# Designing a minibinder for an Intestinimonas TetR/AcrR regulator

The target is a TetR/AcrR family transcriptional regulator C-terminal domain-containing protein from Intestinimonas.

Target sequence: MPANTKTMIAETFFNMAKGKSIDKITVTDLVERCKISRQTFYYHFKDIMDVLEWGMGETAERTLVRSLEASSDREAMGIFVSMMVENRGFLRRLLNSQHREQIERIIVEGLRTYLQKAYQLRAPRHTIDHTDLGLLLDFCAYGLAGILFQVGQQEQVDEKLLTDQLYRMLTGRFFTPSLERP

Starting binder sequence: MEEIIRRLRAHPNPLYRRVGSKIADRLARRDADDDDDYMLVVNLAKLLYEELESGSAQADALARVVERYLDR

In silico complex, binder last:
């Protein structure tokens, strides 16, 4: 049983979206399937896109909660990559929607929120200036979003390789010259 | 943080009341040299409260993760 009405509406929406384009899912169809009134729907959500945004946020939160008990940062990255790969078919359909531009913004904002929460929960020992944090989160969110869109176009994804590549890129110094002294 | 703890401890679900009390106890007995633990507990409490207020289906799972951390 869903934990609350918002979760039930979102789960119903995503199940409907497995069988048809989100462009064809109306509030009327959704509330009928949920067996709720239009008034109840609008109490919780502004429109179908708000349901999509909520449900995608729930997927990100589930991934974050799973990652909190990961034994390493690499394992946490693997959990994130697995979420990307598991959802790539659905993402592909979303990116073919007439609402593509809005969906892309939702994904970037969702990734930024995920990264902000993940950063806050690491009790950072790094010396990153908090005034630089905004730019860092934006950079990583747009970068990860670009990778996510690319993965959505692929029929097969090597999860272990992708995890390793992303982990090394986000923790490495690939493009910064170094005069590191012995 | 007082407000977050107050609302957790007043929650009808005993899981959140118990976690709220453990958070309060952990923060009250904080070792002066353990600022990382203090901030982690504060941020976990904020996240849990945010998930509860938003109606996230992940709130119970998060509360259990927080409880396991606090029991260490």
């Amino acid at each position: 049983m869903p934990a609350n009405t918002k979760t039930m509406i979102a789960e119903t929406f995503f199940n409907m979206a497995k069988g048809k384009s989100i462009d064809k899912i109306t509030v009327t169809d959704l509330v009928e399937r949920c067996k709720i009134s239009r008034q109840t729907f609008y109490y919780h959500f502004k429109d179908i896109m708000d349901v999509l945004e909520w449900g995608m946020g729930e997927t990100a939160e589930r991934t974050l909660v799973r990652s909190l008990e990961a034994s390493s940062d690499r394992e946490a990255m693997g959990i994130f990559v697995s979420m990307m790969v598991e959802n790539r078919g659905f993402l592909r359909r979303l990116l073919n929607s007439q609402h593509r531009e809005q969906i892309e913004r939702i994904i970037v904002e969702g990734l930024r929120t995920y990264l902000q929460k993940a950063y806050q929960l690491r009790a950072p020992r790094h010396t990153i200036d908090h005034t630089d944090l905004g730019l860092l989160l934006d950079f990583c969110a747009y970068g990860l979003a670009g990778i996510l869109f690319q993965v959505g176009q692929q029929e097969q994804v090597d999860e272990k390789l992708l995890t390793d590549q992303l982990y090394r890129m986000l923790t490495g110094r690939f493009f910064t010259p170094s005069l590191e002294r012995p | 943080m007082e407000e977050i703890i107050r609302r957790l401890r007043a929650h009808p679900n005993p899981l959140y009341r118990r976690v709220g009390s453990k958070i309060a106890d952990r923060l009250a007995r904080r070792d002066a040299d353990d600022d990382d633990d203090y901030m982690l507990v504060v941020n976990l409490a904020k996240l849990l409260y945010e998930e509860l207020e938003s109606g996230s289906a992940q709130a119970d799972a998060l509360a259990r993760v927080v409880e396991r951390y606090l029991d260490r």

All structures here are predictions, and every binding outcome is inferred from them without any measurement.

## 1. M39L

What does M39L do in the binder's helix 3?

Result: Computed binding goes down. Met39 has no consistent contact with the target, whereas leucine touches target Pro124. That added contact does not explain the decline, and the starting design remains the parent.

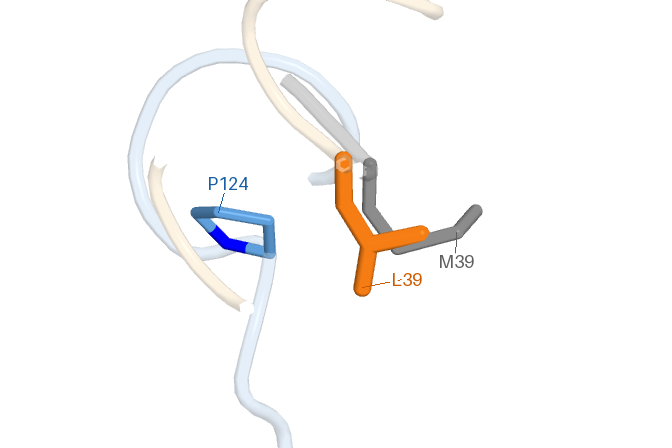
M39L near target Pro124, with the old side chain gray, the new one orange and the target's residues blue. The close-ups each come from a single predicted structure, whose polar contacts are dashed; a bond that most other predictions lack is treated as absent in the text.

## 2. L44Y

How does L44Y, further along helix 3, compare?

Result: The modelled interface improves, and this candidate becomes the parent. Both leucine and tyrosine rest against target Leu121. With the partner unchanged, the gain may come from the broad aromatic ring covering that nonpolar side chain more fully.

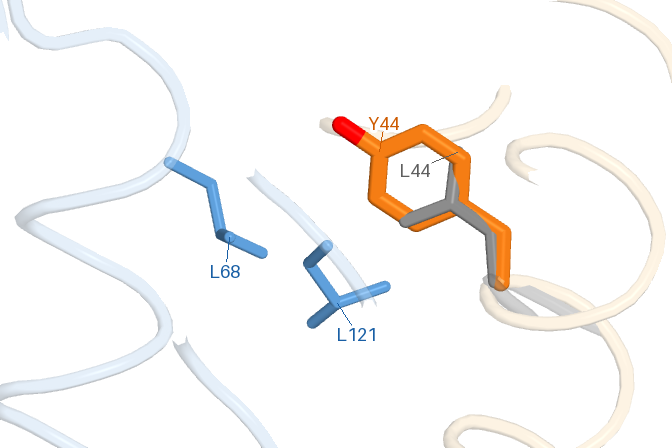
L44Y with target Leu68 and Leu121.

## 3. L62I

What follows from L62I, a swap of isomers in helix 4?

Result: Computed binding goes down sharply, so Leu62 stays. Leucine sits against target Val65, but the isoleucine candidate cannot be placed reliably on the target. Isoleucine branches closer to the backbone, which may spoil the fit despite its similar size and hydrophobicity.

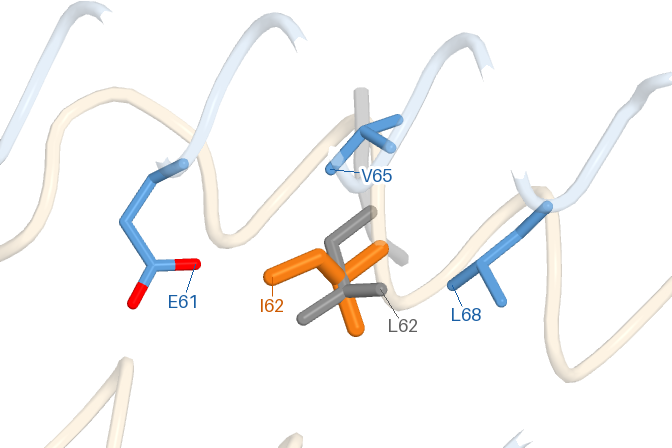
L62I with target Glu61, Val65 and Leu68.

## 4. E51M

How does the design respond to E51M in helix 3?

Result: Computed binding goes up, and Met51 joins Tyr44 in the parent. The old glutamate lies near target Glu61, putting like charges together. Methionine lies against Glu61 instead, and binder Ser56 gains a hydrogen bond to that residue. Relief of repulsion and the new contacts probably both help.

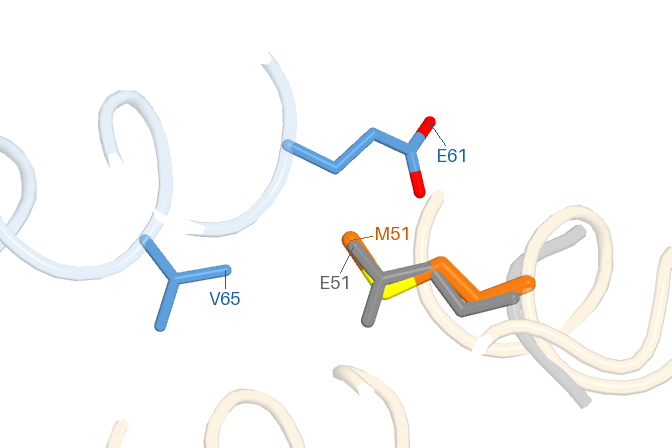
E51M with target Glu61 and Val65.

## 5. G55L

What happens with G55L, in the loop between helices 3 and 4?

Result: The modelled interface deteriorates greatly, and the replacement is dropped. Leucine keeps the backbone hydrogen bond that Gly55 makes to target Asn4, but the binder shifts on the target. The loop may need glycine's small size or its unusual backbone freedom.

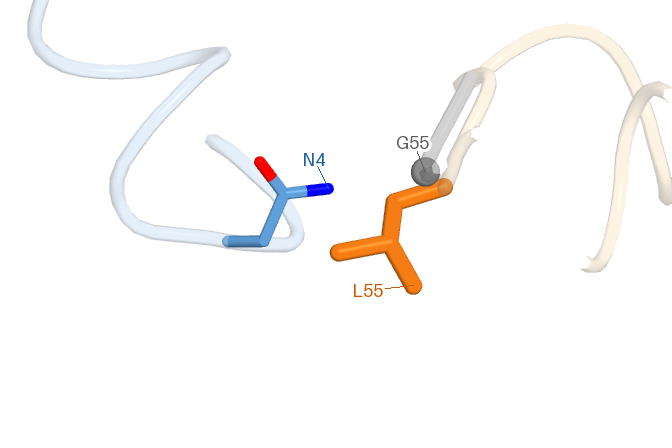
G55L beside target Asn4.

## 6. S54Q

What is the effect of S54Q, at the end of helix 3?

Result: Computed binding is about level, and the parent stands. Serine's backbone hydrogen bond to target Lys6 gives way to glancing contacts with target Lys6, Trp54 and Glu61. Binder Glu50 also comes near the like-charged Glu61. The steady outcome suggests that the Lys6 bond is dispensable.

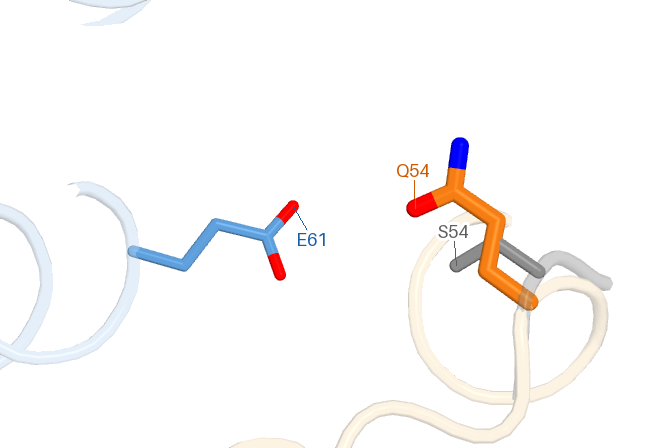
S54Q beside target Glu61.

## 7. G55I

How does the loop take G55I?

Result: There is a steep fall in computed binding, and Gly55 is retained. Where glycine bonds through its backbone to target Asn4, isoleucine leaves the whole binder without a dependable predicted position. Branching next to the backbone restricts its angles, which may conflict with this turn.

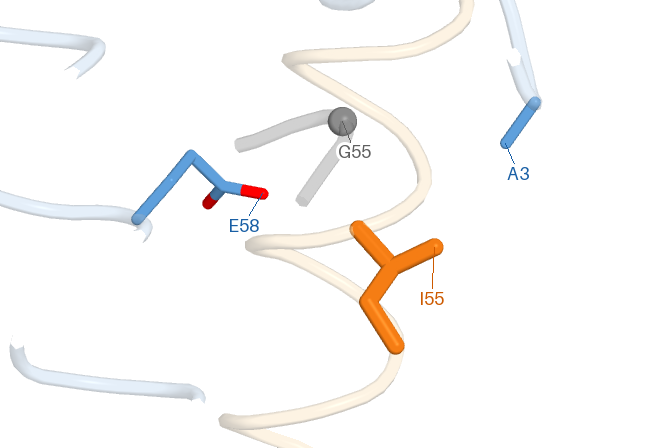
G55I laid onto the parent's pose, with target Ala3 and Glu58.

## 8. M51A

What does shortening the side chain with M51A do?

Result: The modelled interface deteriorates, so Met51 stays. Alanine only grazes target Glu61, and the hydrogen bond from binder Ser56 to Glu61 disappears. Since alanine is also uncharged, methionine's value seems to include its reach as well as its neutrality.

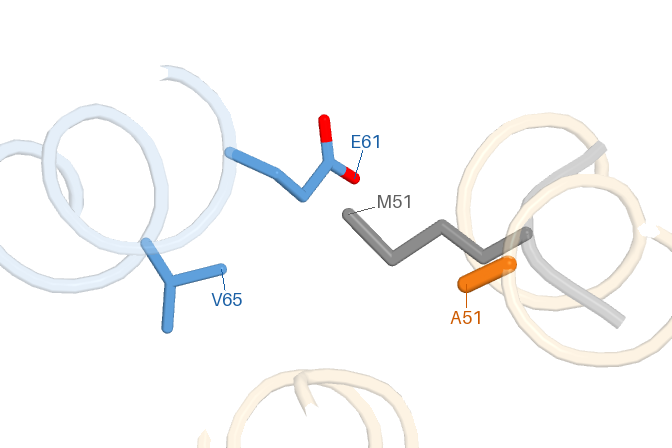
M51A with target Glu61 and Val65.

## 9. L47D

How does L47D, which adds a negative charge to helix 3, fare?

Result: Computed binding goes down, and the parent keeps Leu47. Aspartate preserves leucine's contact with target Lys117 and adds a salt bridge to it, while binder Asn43 gains contact with target Gln120. However, aspartate also sits near target Glu61. Repulsion and the loss of nonpolar surface probably outweigh the gains.

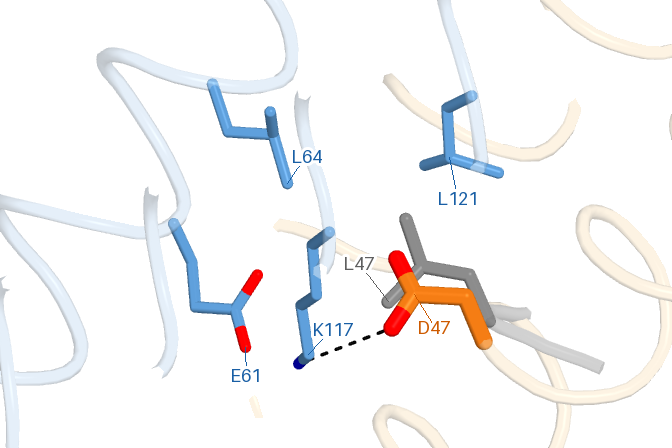
L47D with target Glu61, Leu64, Lys117 and Leu121.

## 10. R68M

What comes of R68M, late in helix 4?

Result: This candidate's modelled interface deteriorates, and it is set aside. Arg68 forms a salt bridge with target Glu69, while methionine finds no lasting partner. A long side chain without the positive charge appears insufficient here.

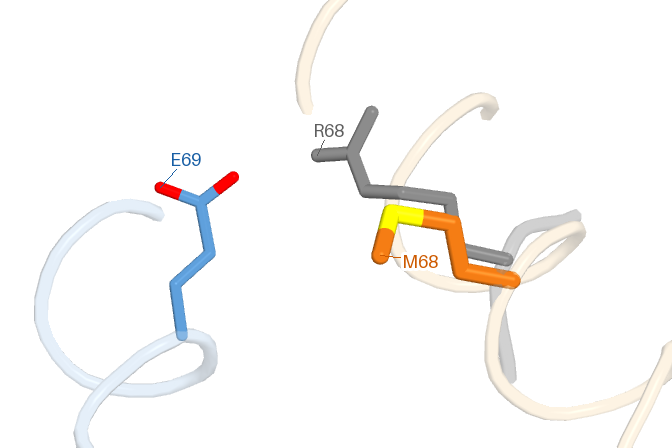
R68M beside target Glu69.

## 11. L40F

What does an aromatic ring do in helix 3 with L40F?

Result: Down goes computed binding, leaving Leu40 in place. Leucine meets target Leu121, and phenylalanine meets both Leu121 and Pro124. The contacts do not account for the loss, though the rigid ring may fit less comfortably here than at position 44.

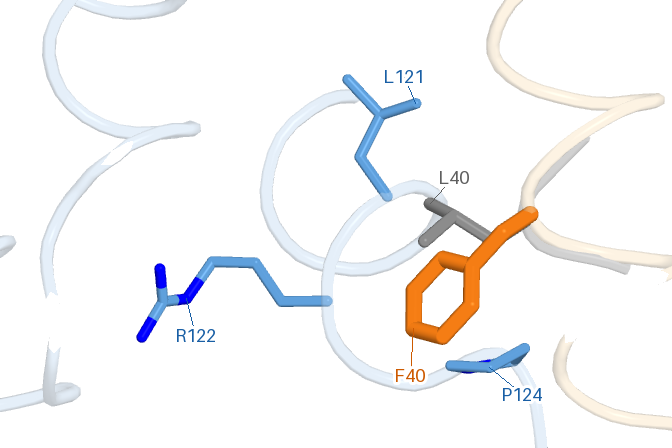
L40F with target Leu121, Arg122 and Pro124.

## 12. M51R

What happens when M51R brings in a positive charge?

Result: The modelled interface deteriorates severely, and Met51 is kept. Arginine might be expected to pair with target Glu61, which methionine touches, yet the prediction finds no convincing bound arrangement. Its bulky, charged tip may be hard to accommodate. Of the residues tried here, the long, neutral one does best.

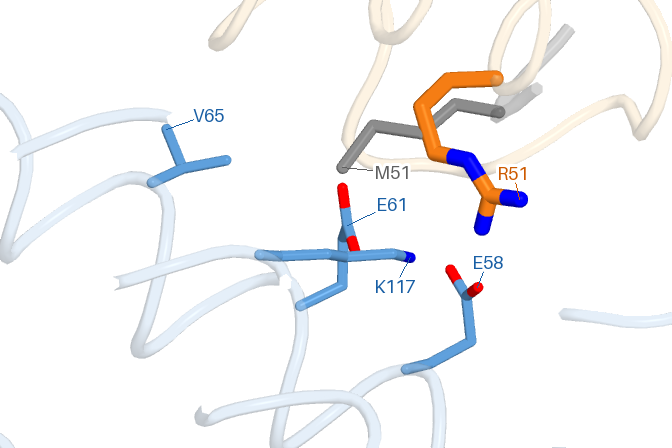
M51R with target Glu58, Glu61, Val65 and Lys117.

## 13. Q58M

How does Q58M, at the start of helix 4, change things?

Result: Computed binding goes down by a wide margin, so the parent is unchanged. Glutamine lies against target Glu61 and Arg62, whereas methionine contacts target Arg62 and Val65. Binder Val65 also loses touch with target Leu68. A nonpolar tip may seat the helix differently on this charged patch.

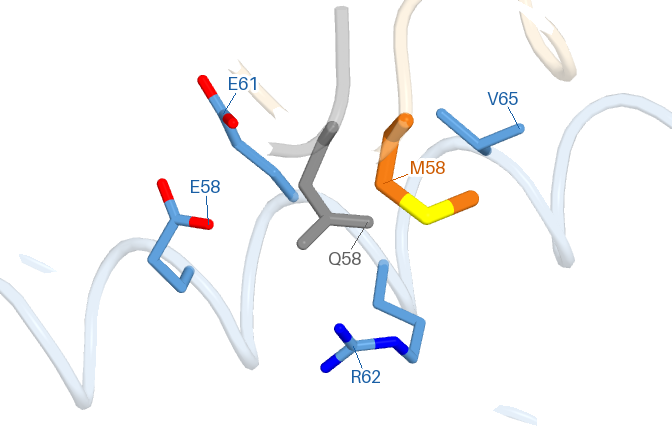
Q58M with target Glu58, Glu61, Arg62 and Val65.

## 14. Q58E

What about Q58E, which keeps the shape and adds a charge?

Result: The modelled interface holds roughly steady, and Gln58 stays. Glutamate preserves the contacts with target Glu61 and Arg62 and forms a salt bridge to Arg62, but it lies close to the target's own Glu58. Attraction and repulsion plausibly cancel.

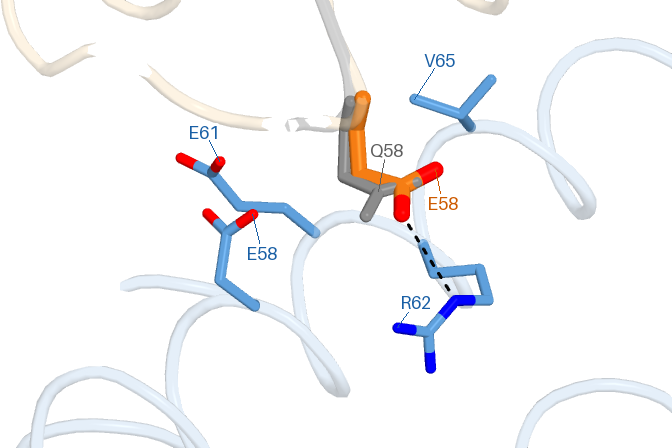
Q58E with target Glu58, Glu61, Arg62 and Val65.

## 15. A61S

What does adding a hydroxyl with A61S do in helix 4?

Result: Computed binding hardly moves, and the parent retains Ala61. Both alanine and serine just brush target Val65, so either small residue appears acceptable at this lightly engaged position.

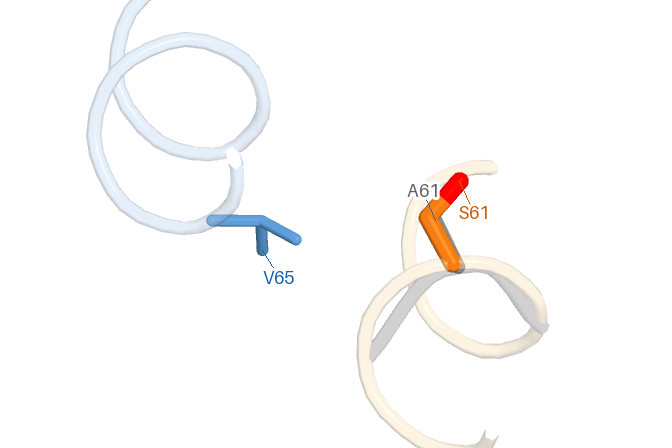
A61S beside target Val65.

## 16. D36M

How does D36M, early in helix 3, turn out?

Result: The modelled interface deteriorates, and Asp36 remains. Aspartate lies against target Arg125 and forms a salt bridge with it. Methionine touches Arg125 and Pro124, but this extra contact apparently cannot make up for the lost charge pair.

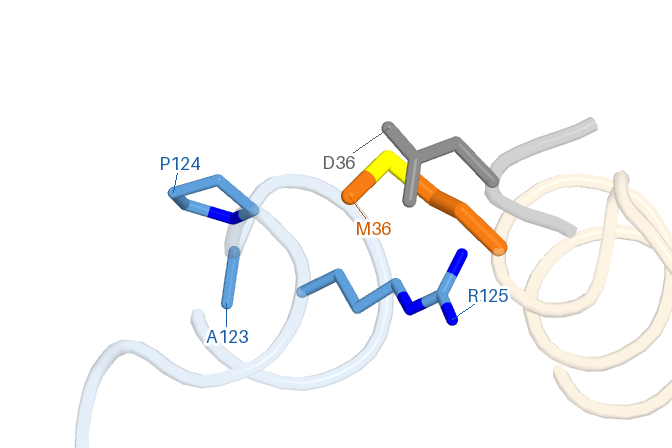
D36M with target Ala123, Pro124 and Arg125.

## 17. G55H

What does G55H do to the loop?

Result: Computed binding goes down, though less than with leucine or isoleucine, and glycine stays. Histidine leans against target Lys6, and the backbone hydrogen bond to target Asn4 is lost. Every replacement tried here does worse, consistent with a loop shape that favors glycine.

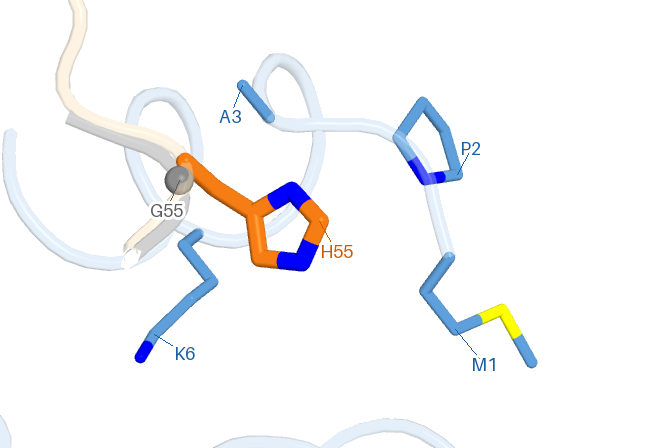
G55H with target Met1, Pro2, Ala3 and Lys6.

## 18. Q58D

How does Q58D, with a shorter acidic side chain, compare?

Result: A large drop in computed binding leaves the parent as it is. Aspartate keeps contact with target Arg62 but not Glu61. Binder Ser56 and Ala57 lose their hydrogen bonds to target Glu58, although Met51 gains contact with target Val65. Given the glutamate and methionine outcomes, this position seems to need both glutamine's length and a polar tip.

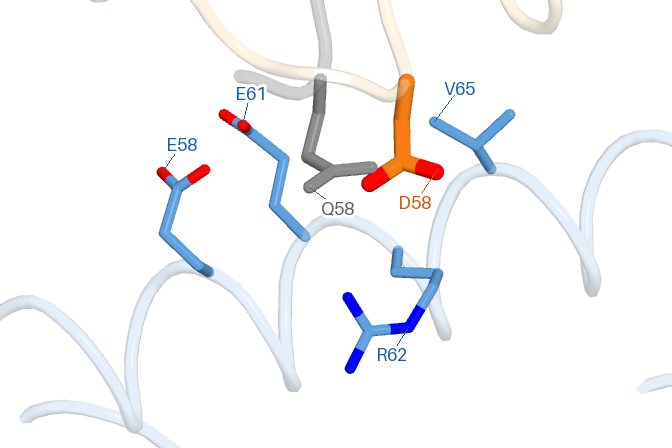
Q58D with target Glu58, Glu61, Arg62 and Val65.

## What does this target want from a binder?

The best design carries L44Y+E51M. Its interface is confidently predicted, and its computed binding is far better than the starting design's.

Final binder sequence: MEEIIRRLRAHPNPLYRRVGSKIADRLARRDADDDDDYMLVVNYAKLLYEMLESGSAQADALARVVERYLDR

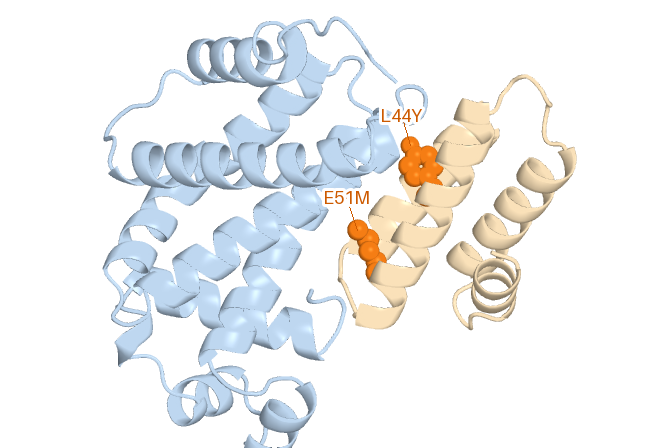
The final complex, with the target pale blue, the binder pale orange and the side chains changed by L44Y+E51M as orange spheres.

Along binder helix 3, the predictions favor leucine at 40 and tyrosine at 44 against target Leu121, leucine at 47 against Lys117, and a long, neutral methionine at 51 against Glu61. Binder Asn43, which is not varied, hydrogen-bonds to the backbone of target Gln120.

In the loop, they favor glycine at 55, whose backbone bonds to target Asn4. Binder Ser56 and Ala57 bond to target Glu58, and Ser56 also to Glu61. In helix 4, position 58 suits glutamine or glutamate, and position 62 suits leucine against target Val65, while binder Val65 meets target Leu68 and Glu69.

Charges are favored at the two ends of the interface, where binder Asp36 pairs with target Arg125 and binder Arg68 with target Glu69. Positions 54 and 61 tolerate the polar replacements tried.

The predictions argue against charge at 51, aspartate at 47, larger residues at 55, a shorter or nonpolar side chain at 58, and isoleucine at 62. Extra contact alone is a poor guide, since each replacement that reaches target Pro124 lowers computed binding.